The target was a site-specific integrase from Bacteroidales.

Target sequence: MSTTISVVCYKSKVLKNNESPLMLRICKDGKRKYESIGISILPSLWDFKQNKPTRKCPNKEYIERLIAEKVKVYTDKVIEFKSQEKEFTATSLMEKVNKPVKRKTVQEVFNQYIQELESANRLRYADMYKCTMHSLIKFNKHLDIPFSDMDTIWLKRYGQS

Starting binder sequence: KKKEKKEIPKELATAEKSLRKLENYEEYADEKIRKLRKDGDDKRYKKYKKKRAPFPVIIKLLELYIEQLEEEEEEIEEEE

This is the structural model for those sequences.
């Protein structure tokens, strides 16, 4: 079953400034799910055959970059699900991408903060977090666990290893 | 929808409980380390002191996660 991800101009909806919203569209198994990408465009500046701004559109490059970034997020998630042989729907894909994760794993928060420190050029702090992460992985084999798994029993076992 | 509005407060409560447990265990671990030093058990003292080092890191990460959940909860509640 193929999954199609695209951005469309939703011309049937007209905002106060006569623009129509740009919507990310997920199509899977005959179902469609839409999400605004937060911008709008005059329909006359949108190429409905190619689903992109016309060359006369001011800010064409900015809009195309936003579209590409949004589509990439979803296509990367689809690839991830397929590599894991995980079933999904258009709705669950959108929920997984947009959801503030109901919970993040310890690994995900480590990765996020290490990336933040590296982006801020705080490399010695990033190395400290990486070393700690490695020690915990050596003990537990992985950190794809919720923080609630690091309870008193878990902490005691780590301390004795 | 309604499920998402209910799940974020539950996850926040769980994370805050986990933070309290980590902080309590950190204090408990420090007392145990002090006793091992007083008793002259240098081997266990050094081992437990080394194994205590990750706790400030884990606590910081959990605090960041809690902040993210609080921001998400505020965004859901403040939509007009």
């Amino acid at each position: 079953m193929s999954t199609t991800i695209s951005v469309v101009c939703y011309k049937s909806k007209v905002l106060k400034n006569n623009e129509s919203p740009l919507m990310l569209r997920i199509c899977k198994d005959g179902k469609r799910k839409y999400e605004s990408i937060g911008i709008s465009i005059l329909p006359s500046l949108w190429d409905f055959k190619q689903n992109k701004p016309t060359r006369k559109c001011p800010n064409k490059e900015y809009i195309e970059r936003l579209i590409a970034e949004k589509v990439k997020v979803y296509t990367d998630k689809v690839i991830e699900f397929k590599s894991q042989e995980k079933e999904f729907t258009a709705t669950s894909l959108m929920e997984k991408v947009n959801k503030p994760v109901k919970r993040k794993t310890v690994q995900e928060v480590f990765n996020q903060y290490i990336q933040e420190l590296e982006s801020a050029n705080r490399l010695r702090y990033a190395d400290m977090y990486k070393c700690t992460m490695h020690s915990l992985i050596k003990f537990n084999k992985h950190l794809d666990i919720p923080f609630s798994d690091m309870d008193t029993i878990w902490l005691k076992r780590y301390g004795q290893s | 929808k309604k499920k998402e509005k209910k799940e974020i407060p539950k996850e926040l409560a769980t994370a805050e409980k986990s933070l309290r447990k980590l902080e309590n265990y950190e204090e408990y671990a420090d007392e145990k380390i002090r006793k091992l030093r007083k008793d002259g058990d240098d081997k266990r003292y050094k081992k437990y002191k080394k194994k205590r080092a990750p706790f400030p890191v884990i606590i910081k990460l959990l605090e960041l996660y809690i902040e993210q959940l609080e921001e998400e909860e505020e965004e859901i509640e403040e939509e007009e």

All structures and effects on binding described here were computed, not measured.

## Trial 1

Glu7 to Ser, Lys21 to Asn and Lys60 to Glu together gave a large predicted loss in affinity against the starting binder. Position 60, on the binder's second helix, exchanged packing against target Tyr113 for a hydrogen bond to target Tyr129. The other two new residues only grazed the target, and no single substitution could be blamed.

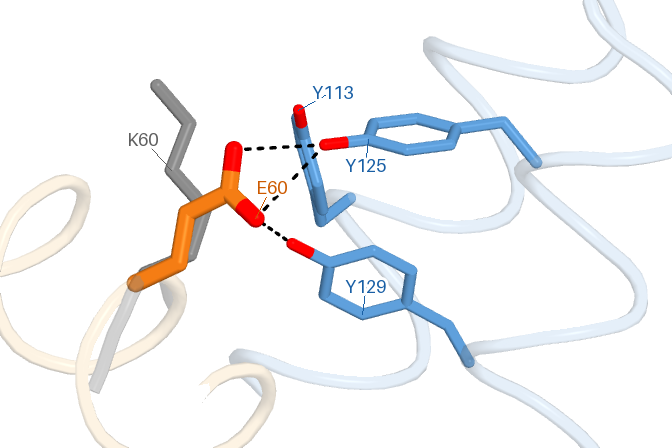
Lys60 to Glu near target Tyr113, Tyr125 and Tyr129 (blue), with the old side chain (gray) overlaid on the new (orange). Throughout, dashed lines are the polar contacts of just the one model drawn; the description keeps to bonds found in a majority of the models.

## Trial 2

With Glu11 to Arg and Lys51 to Arg, the binder was predicted to bind far less readily. Its Arg11 brought a positive charge beside target Arg103, a likely repulsion. Its Arg51 still touched target Gly159 but lost the lysine's packing against target Tyr158 and hydrogen bond to target Ser161, and the binder shifted.

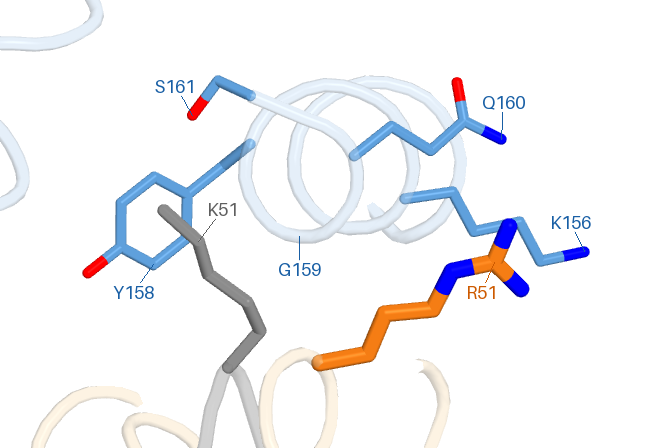
Lys51 to Arg near target Tyr158, Gly159 and Ser161.

## Trial 3

The variant with Pro54 to Gln, Ile58 to Met and Leu61 to Val was predicted to bind more tightly, and became the parent sequence. In the binder's second helix, Gln54 hydrogen-bonded to target Thr132, which proline's side chain cannot do, and removing proline may also have steadied the helix. Binder Met58 and Val61 each touched less of the target's hydrophobic surface, but the binder resettled, bringing its Tyr48 against target Gly159 and Gln160. The credit belonged to the set.

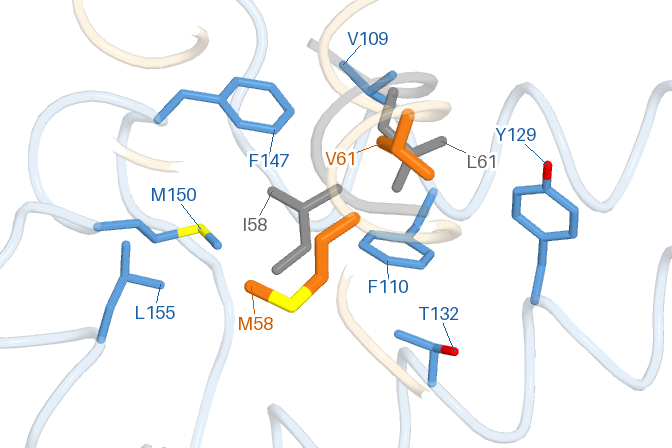
Leu61 to Val and Ile58 to Met near target Val109, Phe110, Tyr129, Phe147 and Met150.

## Trial 4

My read on Met58 to Leu, Leu69 to Lys and Glu72 to Asp was a large predicted loss in affinity. Binder Leu58 added contacts with target Thr132 and Tyr158, but the shorter acid at 72 lost a salt bridge to target Arg103. The binder also moved, and its Tyr65 lost a hydrogen bond to the backbone of target Lys104. These losses may have outweighed the extra packing.

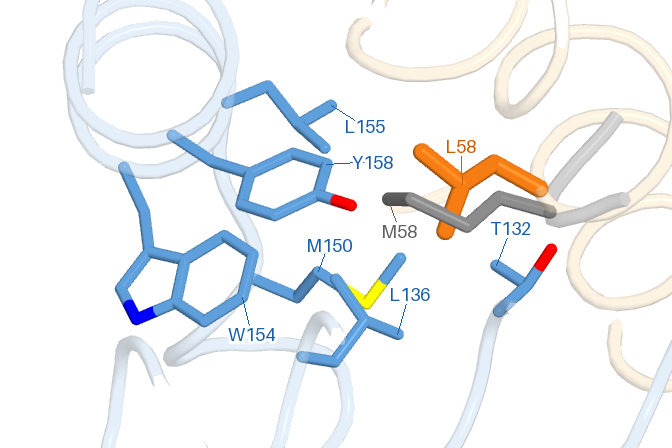
Met58 to Leu near target Thr132, Leu136 and Tyr158.

## Trial 5

After Ile8 to Thr, Leu62 to Val and Leu64 to Tyr, the binder was expected to bind about as before, so the parent sequence stood. Where leucine had met only target Tyr113, binder Tyr64 also reached target Val109 and hydrogen-bonded to target Gln112 and Glu116. Losses elsewhere, including the salt bridge from binder Glu72 to target Arg103, may have offset this.

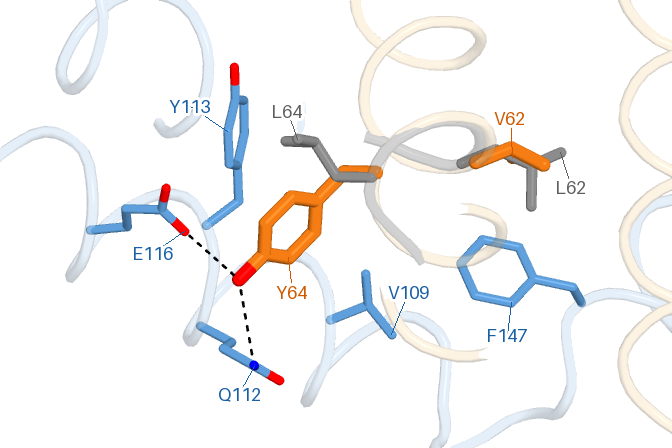
Leu64 to Tyr and Leu62 to Val, overlaid near target Gln112, Tyr113, Glu116 and Phe147.

## Trial 6

The Glu4 to Arg and Lys21 to Met variant was modelled as binding less tightly than the parent sequence. Binder Arg4 sat near the like-charged target Arg103. Binder Met21 left target Asp151 for Thr152, Leu155 and Lys156, while binder Tyr25 lost the latter two, so the methionine may merely have displaced a neighbour. New salt bridges from binder Glu7 and Glu11 to target Arg103 did not rescue the design.

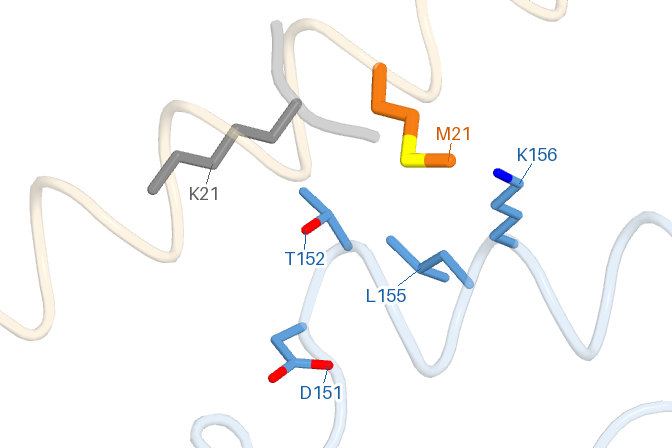
Lys21 to Met near target Asp151, Thr152, Leu155 and Lys156.

## Trial 7

Val57 to His with Leu64 to Tyr gave a predicted gain in affinity, and both entered the parent sequence. Binder His57 gave up target Phe110 but stayed against target Met128, Tyr129 and Thr132, adding a hydrogen bond to the threonine. Binder Tyr64 again spread along the target helix and hydrogen-bonded to its Glu116. Both rings combine packing surface with a polar group, which plausibly suited this partly polar patch, though neither was tested alone.

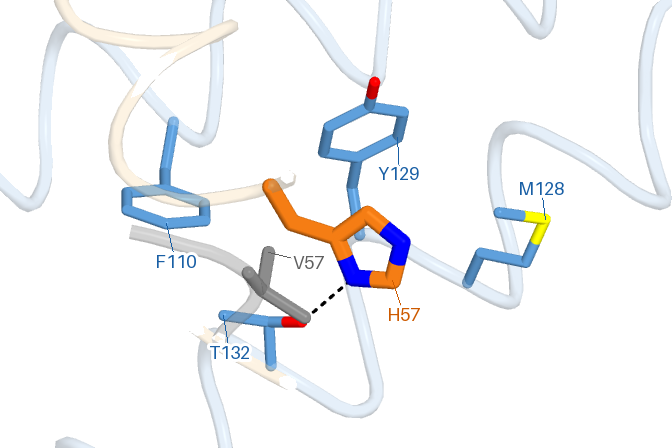
Val57 to His near target Phe110, Met128, Tyr129 and Thr132.

## Trial 8

With Ser18 to His, Lys51 to Tyr and Tyr65 to Asp, the binder was predicted to bind less readily. Its Tyr51 made a hydrogen bond to the backbone of target Leu155 but surrendered those to target Tyr158 and Ser161. Its Asp65 formed a salt bridge with target Arg103 at the expense of contacts with target Lys104 and Phe147. The new interactions apparently fell short of the old.

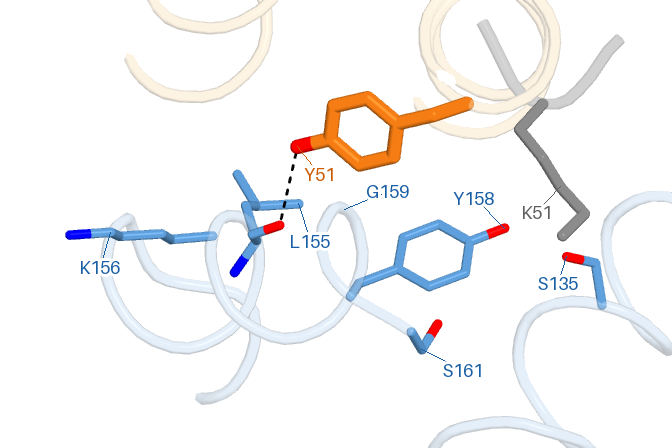
Lys51 to Tyr near target Leu155, Tyr158, Gly159 and Ser161.

## Trial 9

The Ile8 to Met and Leu62 to Tyr variant was computed to bind less tightly than the parent sequence. Binder position 8 lost target Val101. Binder Tyr62 stayed against target Phe147 and hydrogen-bonded to its backbone, but binder Ser18, Lys21 and Phe55 each lost a contact, suggesting that the larger ring disturbed the surrounding fit.

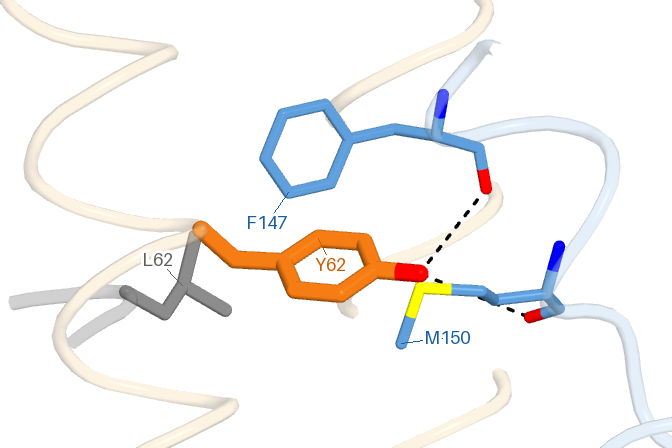
Leu62 to Tyr near target Phe147 and Met150.

## Trial 10

My read on Lys21 to Asn and Tyr25 to Gln was no real difference in predicted affinity, and neither was kept. On the binder's first helix, Asn21 only brushed the target, while Gln25 lost a backbone hydrogen bond but still lay against target Leu155 and Lys156. The aromatic ring there seemed dispensable.

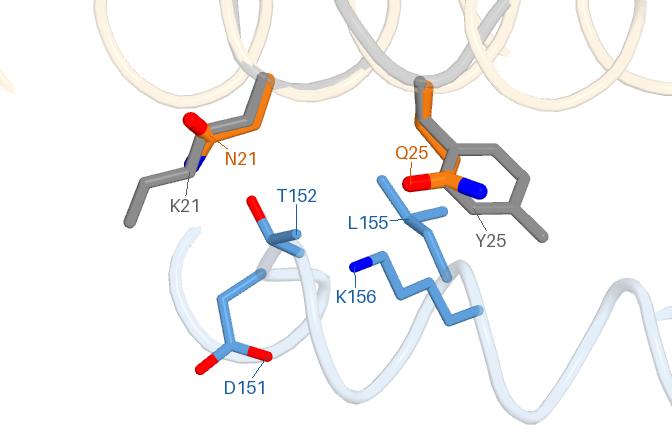
Tyr25 to Gln and Lys21 to Asn, overlaid near target Asp151, Thr152, Leu155 and Lys156.

## Trial 11

After Ala29 to Ser, Leu62 to Val and Ile76 to Leu, the binder was expected to bind much as before, and the parent sequence stood. Binder positions 29 and 76 made no lasting contact in either form. Valine at 62 still reached target Phe147, so a smaller side chain appeared sufficient.

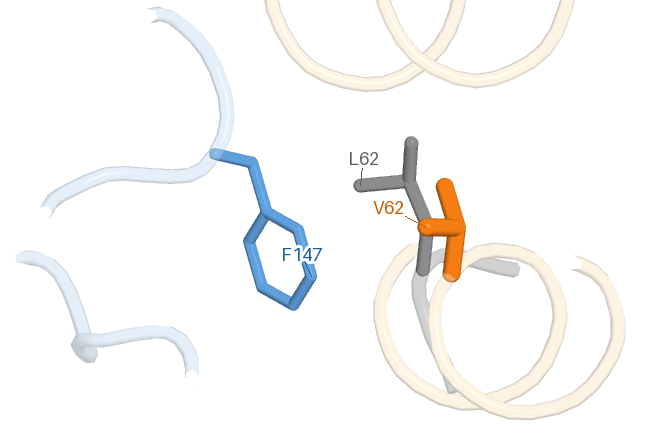
Leu62 to Val beside target Phe147.

## Trial 12

The variant with Lys1 to Ser, Lys60 to Glu and Leu62 to Thr was predicted to bind about as tightly as the parent sequence, and was not kept. Binder Glu60 stayed against target Tyr113 and Tyr129, hydrogen-bonding to the former, and binder Thr62 retained target Phe147. Because the charge reversal at 60 was tolerated here, the loss in trial 1 probably depended on the accompanying substitutions or the earlier parent sequence.

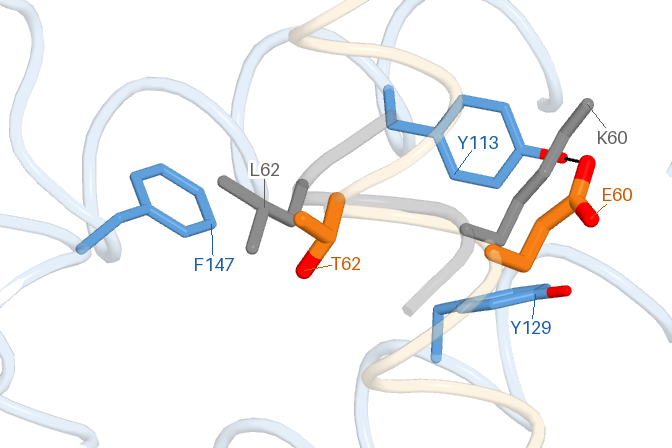
Lys60 to Glu and Leu62 to Thr near target Tyr113, Tyr129 and Phe147.

## Trial 13

Glu11 to Leu, Lys21 to Phe and Leu62 to Gln made no real difference to computed affinity, and were not carried forward. Binder positions 11 and 62 kept their target partners, Arg103 and Phe147. Binder Phe21 covered target Thr152, Leu155 and Lys156, but binder Tyr25 again lost the latter two, suggesting that the two positions competed for one surface.

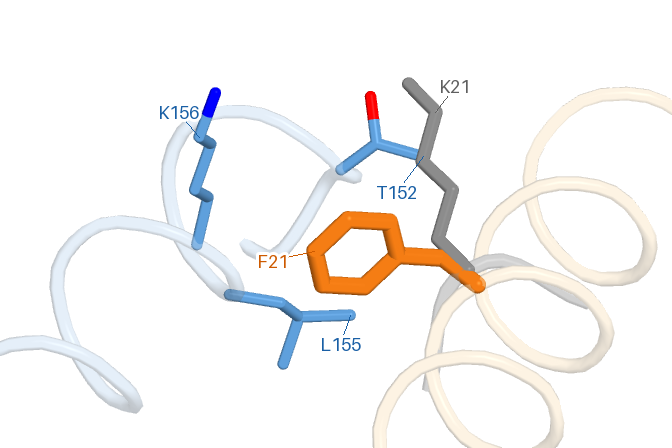
Lys21 to Phe, overlaid near target Thr152, Leu155 and Lys156.

## Trial 14

With Glu11 to Tyr, Ser18 to Ile and Lys51 to Glu, the binder was predicted to bind far less readily. Its Glu51 lost the hydrogen bonds to target Tyr158 and Ser161. Lysine can donate to backbone carbonyls and a carboxylate cannot, which offered a likely explanation. However, binder positions 11 and 18 also switched partners, to target Lys102 and Met150, and may have contributed.

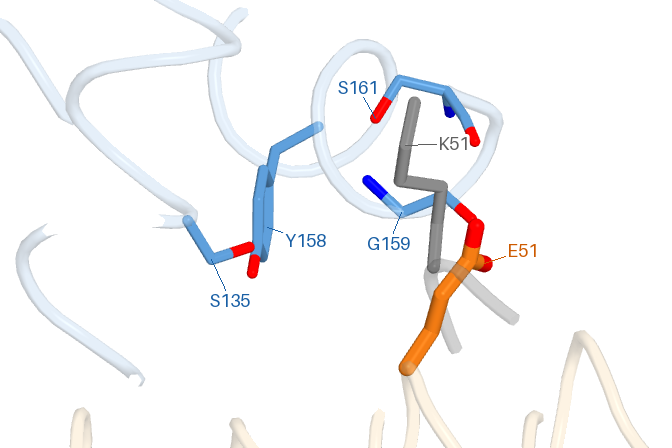
Lys51 to Glu near target Ser135, Tyr158, Gly159 and Ser161.

## Trial 15

The variant with Leu62 to His, Tyr64 to Ser and Tyr65 to Asp was modelled as binding less tightly than the parent sequence. Binder His62 kept target Phe147, but binder Ser64 reached only target Tyr113, and binder Asp65 again traded target Lys104 for a salt bridge to target Arg103. Removing both tyrosines probably cost more than that charge pair returned.

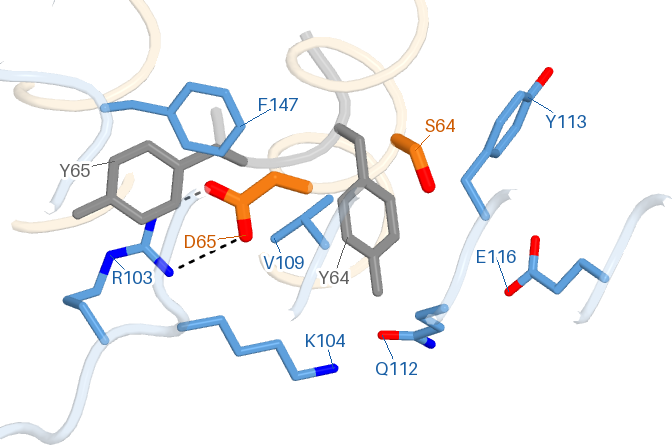
Tyr65 to Asp and Tyr64 to Ser near target Arg103, Lys104, Val109, Tyr113 and Glu116.

## Trial 16

My read on Lys1 to Arg, Tyr28 to Glu and Tyr65 to Pro was a predicted loss in affinity. The first two positions had scarcely touched the target. Binder Pro65 kept only target Phe147, losing target Lys104 and Val109, and the binder shifted. Proline lacks a backbone amide hydrogen, so it may also have distorted the second helix.

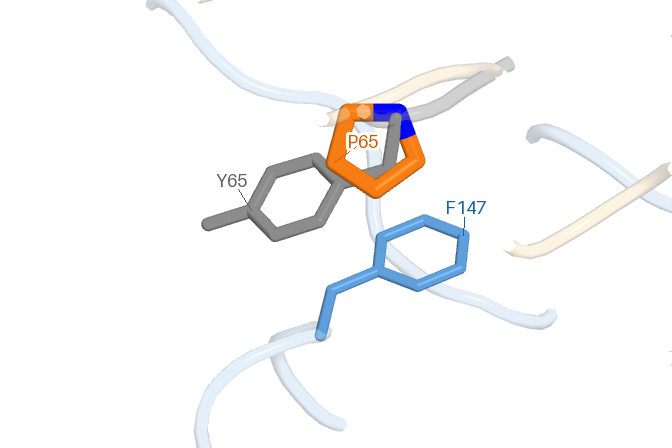
Tyr65 to Pro, overlaid beside target Phe147.

## Trial 17

After Glu11 to Ser, Leu62 to Phe and Glu72 to Leu, the binder was expected to bind less readily. Its Ser11 left target Arg103 for the backbone of target Lys102, while its Leu72 remained peripheral. Binder Phe62 touched both target Phe147 and Met150, yet binder Ser18 and Phe55 lost packing contacts as in trial 9, again suggesting crowding by a ring.

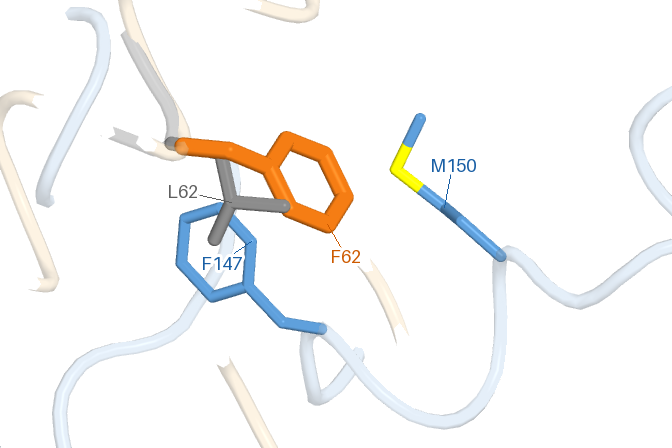
Leu62 to Phe, overlaid near target Phe147 and Met150.

## The best design and what the predictions favored

The best design came from trial 7 and carried Pro54 to Gln, Val57 to His, Ile58 to Met, Leu61 to Val and Leu64 to Tyr. It was predicted to bind more tightly than the start, with a confidently modelled interface.

Final binder sequence: KKKEKKEIPKELATAEKSLRKLENYEEYADEKIRKLRKDGDDKRYKKYKKKRAQFPHMIKVLEYYIEQLEEEEEEIEEEE

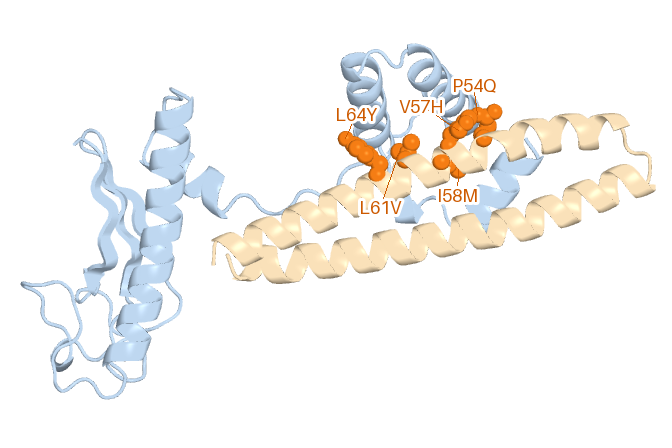
The final complex, with the target pale blue, the binder pale orange and side chains that differ from the start as orange spheres.

The predictions favored an interface carried by the binder's second helix. At its centre were hydrophobic side chains: Met58 against target Leu136, Val61 against target Val109, Phe110 and Tyr129, and Phe55 against target Leu155 and Tyr158. Around them were binder residues that both packed and hydrogen-bonded: Gln54 and His57 at target Thr132, Tyr64 at target Glu116, Tyr65 at the backbone of target Lys104, and Lys51 at target Tyr158 and Ser161.

The binder's first helix tolerated some change at 21 and 25. On the second, position 60 accepted Glu in the final background, and 62 accepted Leu, Val, Thr or Gln. The predictions disfavored every variant that replaced binder Lys51 or Tyr65, put an aromatic ring at 62, or placed an arginine beside target Arg103. Added contacts often failed to help when neighbours lost theirs. Because every trial combined substitutions, these preferences remained inferences from the pattern across trials.